# Side-chain replacements in a minibinder against UPF0301 protein KDL01_25515

The target was the UPF0301 protein KDL01_25515 from Actinomycetota, or possibly one domain of it. Its binding site combined hydrophobic strand residues, aspartate-rich loops and the start of a helix.

Target sequence: MSDTELTGRLLVATPLLVDPNFDRTVVLVLDHDTDGTLGVVINRPTTVPVHEVLPAWSELAGPMPMVFQGGPVALDSALGLAELRALPRQGEDPDPLGWRRVHGDLGLVDLDLPPELLAAEISAFRVYAGYAGWSAGQLERELGQGAWYVVDAAPADAFTLSPEHSWRAVLRRQRGGLALLSTFPDDPELN

Starting minibinder, 65 residues: SIARYDFFGEKSYEDRLEYVERYFRWLVKRDPELLKRLGEILKGKSERMARDIYEIIMKVLEDAQ

Structure prediction before any mutation:
Amino acid sequence: MSDTELTGRLLVATPLLVDPNFDRTVVLVLDHDTDGTLGVVINRPTTVPVHEVLPAWSELAGPMPMVFQGGPVALDSALGLAELRALPRQGEDPDPLGWRRVHGDLGLVDLDLPPELLAAEISAFRVYAGYAGWSAGQLERELGQGAWYVVDAAPADAFTLSPEHSWRAVLRRQRGGLALLSTFPDDPELN
Amino acid sequence: SIARYDFFGEKSYEDRLEYVERYFRWLVKRDPELLKRLGEILKGKSERMARDIYEIIMKVLEDAQ
Repeated sequence: MSDTELTGRLLVATPLLVDPNFDRTVVLVLDHDTDGTLGVVINRPTTVPVHEVLPAWSELAGPMPMVFQGGPVALDSALGLAELRALPRQGEDPDPLGWRRVHGDLGLVDLDLPPELLAAEISAFRVYAGYAGWSAGQLERELGQGAWYVVDAAPADAFTLSPEHSWRAVLRRQRGGLALLSTFPDDPELN
Repeated sequence: SIARYDFFGEKSYEDRLEYVERYFRWLVKRDPELLKRLGEILKGKSERMARDIYEIIMKVLEDAQ
């Protein structure tokens, strides 16, 4: 896999990955280059409401308005993700103010700006506390060890309303062996 | 309270406001009515950045007339 192809894709923890920070996680890759990788766990909600930590942003958080745990690094820091509305745009237009593209219509949010500057431009928003980081070469070694599957993200994955089902749902969309893995026993509905 | 991830590698408050101004100078040429509405939304807000952004919007609108 080339370094530029990982940004915006998902890392899905394999059953062999038993580290409590990452078992059964789905990680969205936010940036990947030769210096390392930044990602955010998208399927671990907390009980902390967004309005308690970022009250100005809470109206944008949608029907699951809690902070998600994005990973073990910098747990005292918030990271925001937002999806752009499907609006007419010219290819020469700058990205909306306070939004930086990760992949497609998914991007990072500048939480220091007034949310009103961005509110009309986005259709989904979620706050993560902490993130996942890999040093140079580390993710590639973990991929070679079978710790992660790399899969394409759908736009809605980072804003799932069913985070407890994300791991299996993402795998089920894939073909072949990855789809079969989604039936791995531990699903209460199979018992 | 919670710290915020350094989203743009932002270096200073003033550098961020310079980028905001460049964005609004692009916007006013494309959709001045949207820029006016953003100004009305931010008018009277107490937060320092919101006030500074409001002043930028008003300056950009005045310059564009």

The binder's N-terminal loop paired with the target backbone around A78 and continued toward target R100. Binder helix 1 faced target D110, D112 and the loop from D93 to L97, while helices 2 and 3 covered target L113 to L117.

All structures and binding effects were computed, and experiments might show something different. Each variant was built on and compared with the template, meaning the best design up to that point.

## The N-terminal loop and helix 1

Binding was modelled for F7→P, which helped it greatly. Binder F7 had rested against target G98, W99, R100 and L108 to D110. Proline gave up G98 and W99, kept the others and added a hydrogen bond from its backbone to target R100. Its ring restricts the backbone and may have held the loop in a shape suited to the site. This variant became the template.

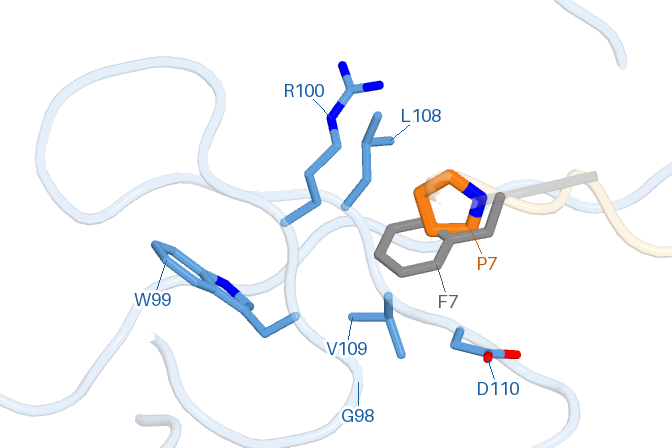
F7→P beside target G98 to R100 and L108 to D110, with the old side chain gray, the new one orange and target residues blue. Dashes in these pictures mark polar contacts in a single prediction; the text follows the consensus of the predictions, so the two can differ.

Here Y5→I sharply lowered predicted binding. In the binder loop, Y5 had lain against target L38 and L79. Isoleucine kept the backbone hydrogen bond with target A78 and touched S77, L79 and Y131, but lost target L38, while binder P7 no longer packed against target R100. A short, branched side chain apparently could not stand in for the long, flat ring.

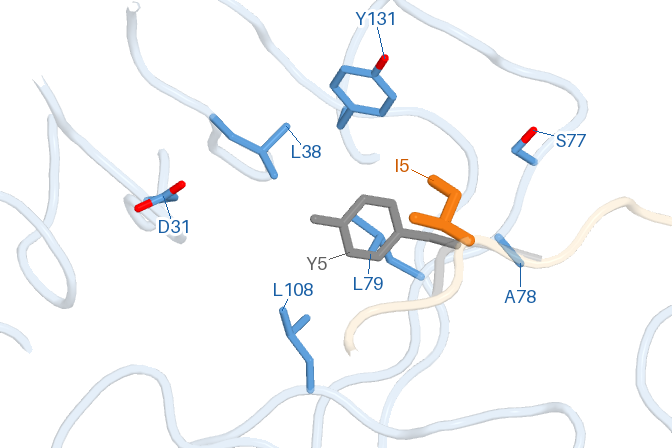
Y5→I among target L38, S77, A78, L79 and Y131.

Computed affinity following R16→N turned out far lower. From helix 1, R16 had formed salt bridges with target D110 and D112 and touched L113. Asparagine is neutral and much shorter, so it probably could not engage this acidic pair. The variant could not be placed reliably on the target, leaving its contacts unknown.

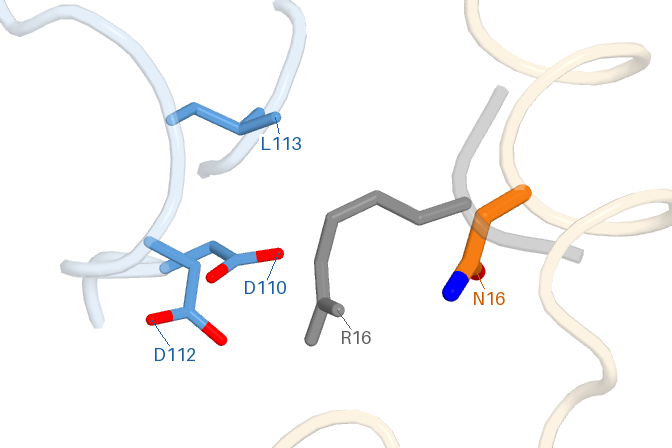
R16→N with target D110, D112 and L113.

In the P7→Y variant, the predicted association was much weaker than in the template. Tyrosine reached target L38 and L79 but lost V109, D110 and the hydrogen bond to R100. The binder shifted, and its A3 lost backbone pairing with target A78. Both aromatic residues tried here fared worse than proline, suggesting that loop shape mattered more than bulk.

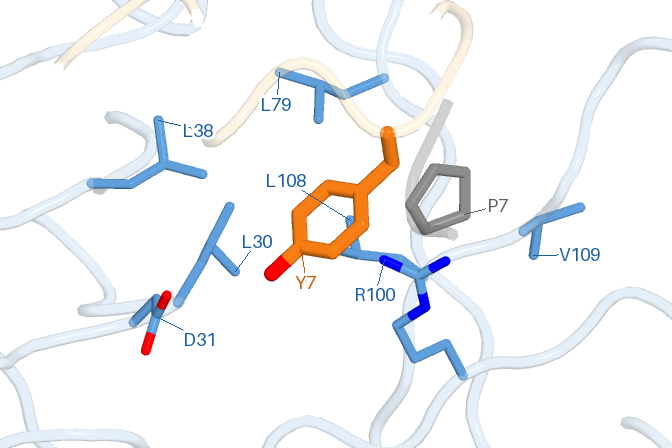
P7→Y near target L38, L79, R100 and L108.

Binding was evaluated for Y5→R/K45→R, which hurt it badly in the prediction. Binder R5 left target L38 and L79 for salt bridges with D31 and D33. The binder moved, and its positions 3 and 5 both lost their backbone bonds to target A78. In the loop between helices 2 and 3, R45 preserved the lysine's salt bridge with target E116. Position 5 was therefore the likelier cause, although neither replacement was tested alone.

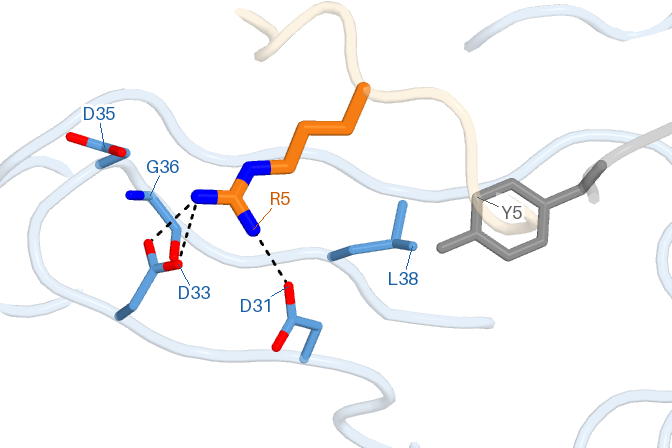
Y5→R near target D31, D33 and L38, with the old binder laid onto the new pose.

Y23→F lowered modelled binding steeply. On helix 1, Y23 had covered target P94, P96 and L97, whereas phenylalanine met only P94 and L97. The two side chains differ by a hydroxyl, which may have completed the fit against this loop, but so small a change in contacts did not fully explain so large a loss.

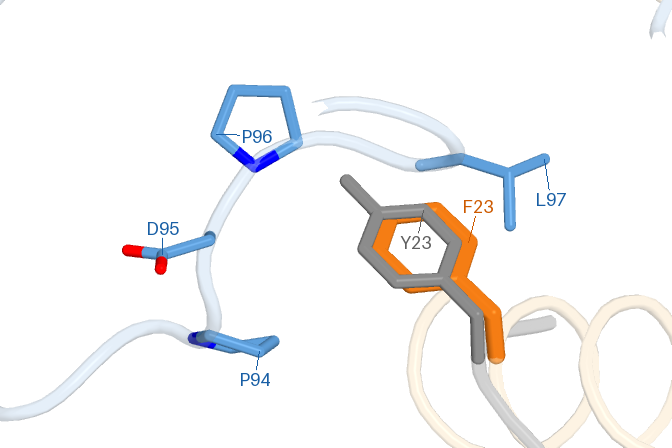
Y23→F against the target loop from P94 to L97.

## Helices 2 and 3, and the edge near target D76

Predicted affinity following A3→R/M49→I turned out higher. Binder R3 retained alanine's contacts with target S77 and A78 and added a backbone hydrogen bond, packing and a salt bridge with D76. On helix 3, I49 touched target P114 but lost the methionine's contact with L113. Closer engagement of D76 was a plausible reason for the gain, though the two effects could not be separated. Both replacements entered the template.

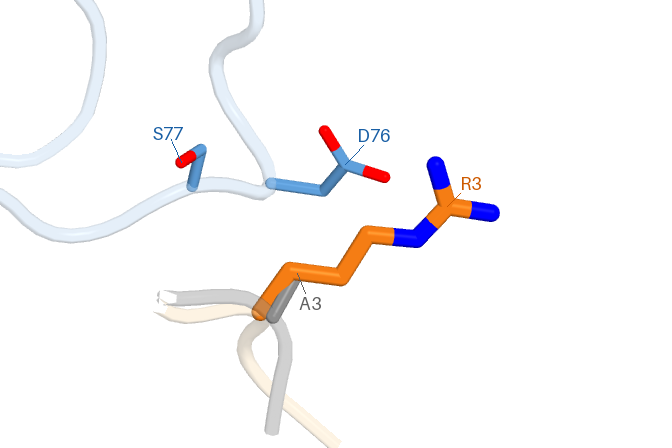
A3→R beside target D76 and S77.

The A50→K variant was expected to hold the target more weakly than the template did. A50, on helix 3, had only grazed target P114. Lysine packed against that proline and formed a salt bridge with target E116, but binder L42 lost P114 and binder K45 lost E116. The new side chain seemed to take over its neighbours' partners at a net cost.

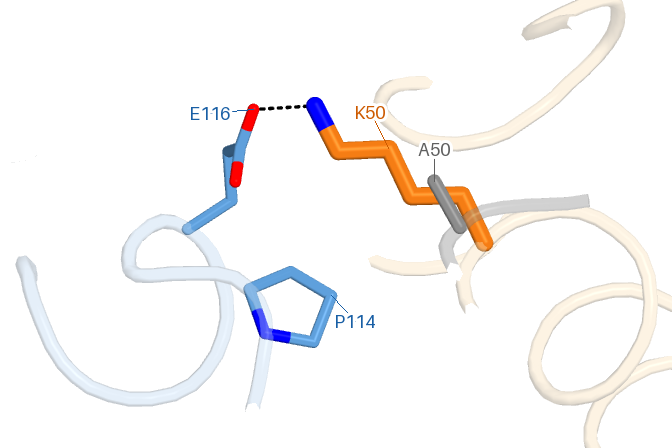
A50→K with target P114 and E116.

Binding was computed for L38→F, which neither helped nor hurt it. On binder helix 2, leucine and phenylalanine both rested on target L117. Binder F24 gained a contact with that same leucine, while binder I49 lost target P114, so the changes may have cancelled out. The template kept leucine.

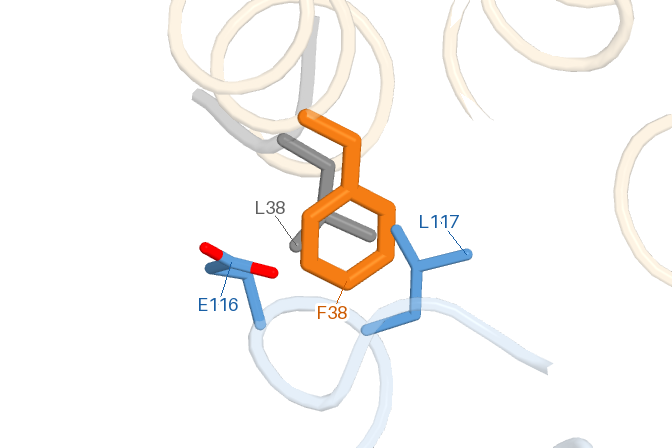
Binder L38→F next to target E116 and L117.

## The loop's flanks and the face of helix 1

Here R4→M/F8→V greatly lowered predicted binding. Binder R4 had packed against target L54 and L111, hydrogen-bonded to the L111 backbone and formed a salt bridge with D112. Uncharged methionine met only target V73. Binder F8 had spread across target G98, W99, R100 and D110, whereas the smaller valine scarcely reached R100. Either loss in the loop could have driven the result.

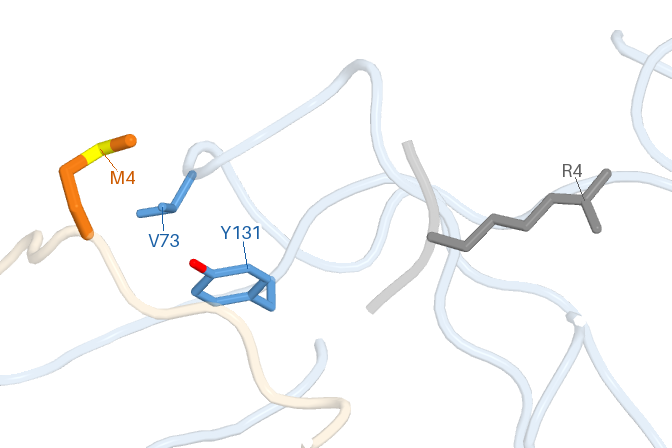
R4→M near target V73 and Y131, with the old binder superimposed on the new pose.

Modelled affinity after I2→Q/W26→Y came out far lower. Binder I2 had nestled against target V53 and D76 to A78, but polar glutamine merely brushed V73, and neighbouring binder R3 lost its backbone bonds to the target. On helix 1, Y26 kept target P94 but lacked the tryptophan's contact with D93. Losing a hydrophobic anchor may have loosened the loop, although the smaller ring at position 26 could also have contributed.

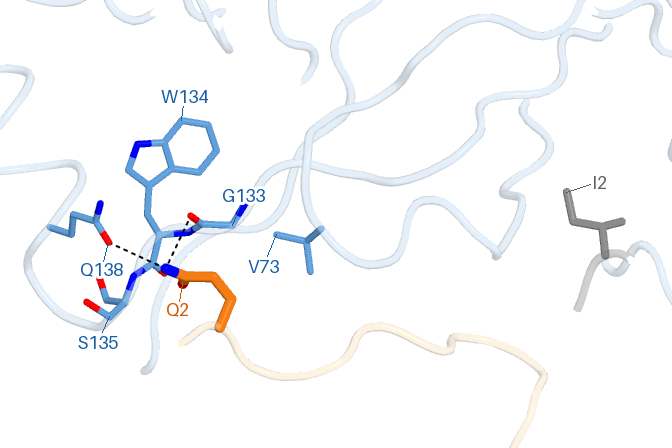
I2→Q near target V73 and G133 to S135, with the old binder overlaid on the new pose.

In the R3→G/Y23→L variant, predicted binding was much weaker than in the template. Binder R3 had engaged target D76 to A78, and binder Y23 had covered target P94, P96 and L97. No dependable arrangement of the new complex emerged. On chemical grounds, glycine may have made the loop too flexible, and leucine may have offered too little surface.

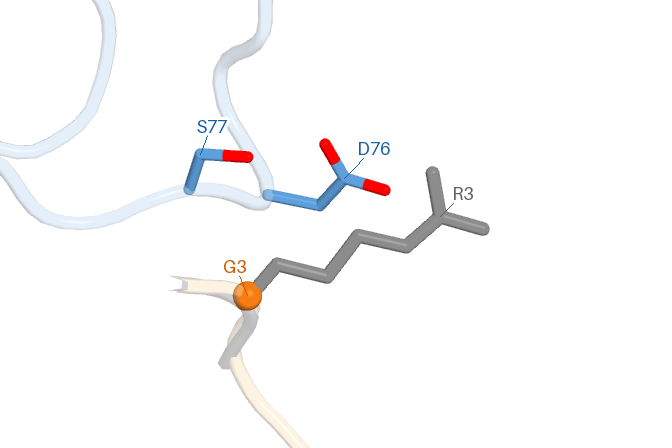
R3→G with target D76 and S77.

Binding was modelled for Y5→M/P7→S, which hurt it. Binder M5 still touched target L79 but lost target L38 and the backbone bond with A78. Binder S7 exchanged proline's packing and its bond to target R100 for a hydrogen bond to the target V109 backbone. Replacing both rings with more flexible residues probably left the loop less well seated.

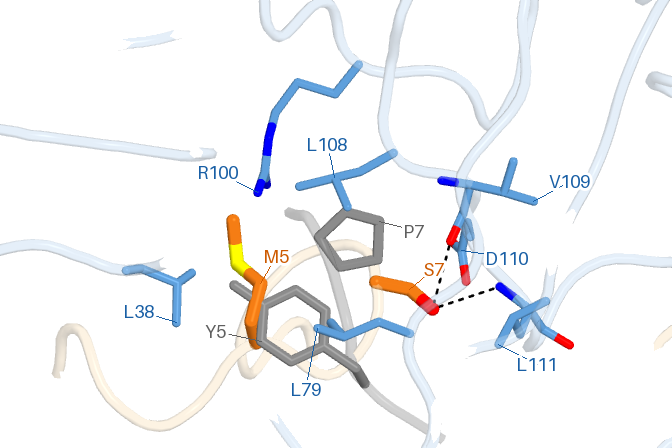
Y5→M/P7→S near target L38, L79, R100 and V109, with the old binder laid onto the new pose.

E10→F raised predicted binding. In the binder loop, E10 had made no lasting contact with the target, and phenylalanine only skimmed target D110, so direct contacts explained little. Removing a negative charge near an acidic surface may have eased repulsion. F10 was carried into the template.

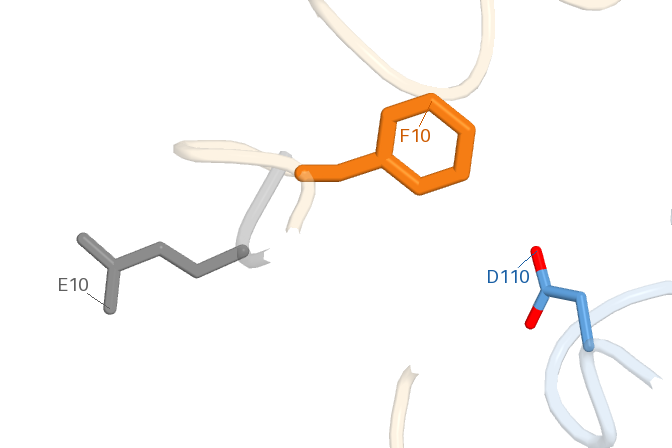
E10→F near target D110.

Computed affinity following R3→L was essentially unchanged. Both binder residues packed against target D76 and S77 and made backbone hydrogen bonds with D76 and A78. The arginine's earlier salt bridge was already absent in this template, which suggested that backbone pairing and packing counted for more here than charge. The template retained R3.

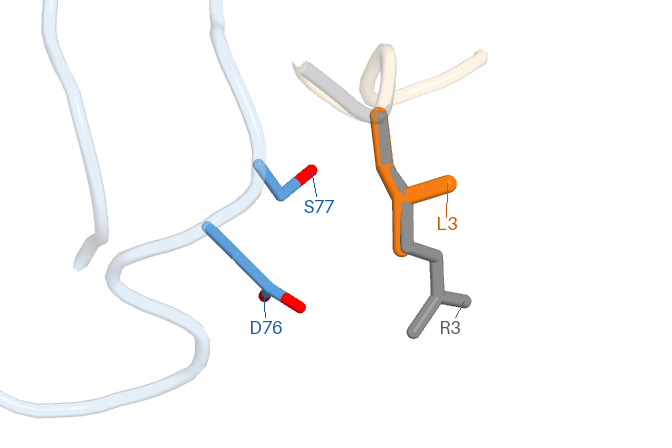
R3→L beside target D76 and S77.

With F10→Y/R16→W, the predicted hold on the target was far weaker than the template's. Binder Y10 lost the phenylalanine's faint contact with target D110. Binder W16 only brushed target D110 and L113, and the salt bridges to D110 and D112 disappeared. The pairing prevented a firm assignment, but the result agreed with R16→N in pointing to a need for a long, positive side chain.

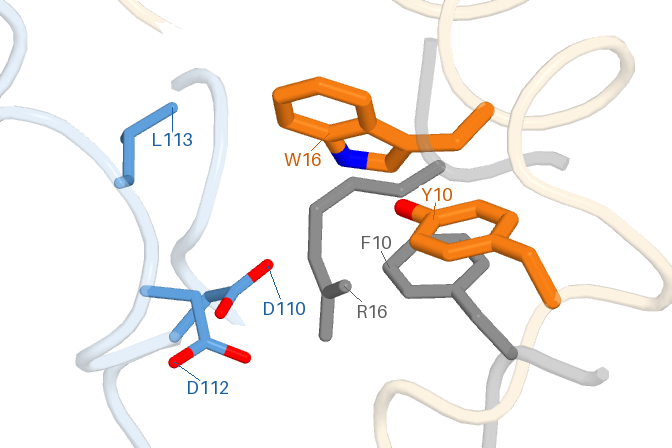
F10→Y/R16→W with target D110, D112 and L113.

## The whole interface

The best design of the series carried A3→R/F7→P/E10→F/M49→I. It was predicted to bind far better than the starting design, and its interface was modelled with confidence.

Best design: SIRRYDPFGFKSYEDRLEYVERYFRWLVKRDPELLKRLGEILKGKSERIARDIYEIIMKVLEDAQ

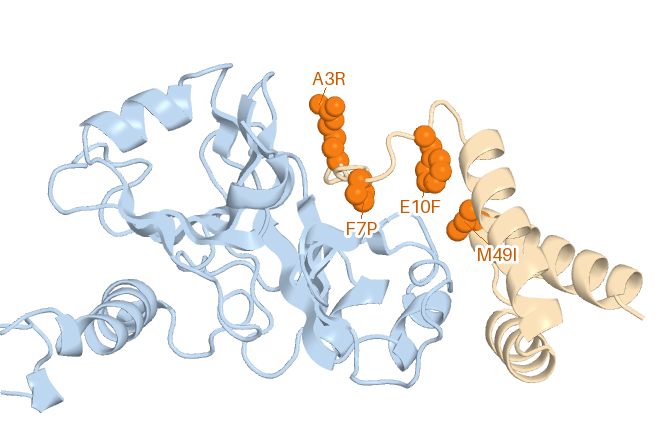
The whole complex, with the target pale blue, the binder pale orange and the side chains that differ from the start as orange spheres.

The predictions favored a binder whose N-terminal loop paired with the target backbone at D76 and A78. Proline at binder position 7 and tyrosine at 5 had the clearest support. Hydrophobic I2, positive R4 and aromatic F8 also appeared worth keeping, though the evidence came from paired replacements. Position 3 accepted arginine or leucine, and position 10 did better with phenylalanine than with glutamate.

On helix 1, the predictions favored arginine at 16, facing target D110 and D112, and tyrosine at 23, hydroxyl included, against target P94 to L97. Helices 2 and 3 supplied hydrophobic cover for target P114 and L117, with either leucine or phenylalanine at binder position 38. The changes to avoid were an aromatic residue at 7, a neutral residue at 16, loss of tyrosine at 5 or 23, and a lysine at 50, whose new salt bridge came at the expense of existing contacts.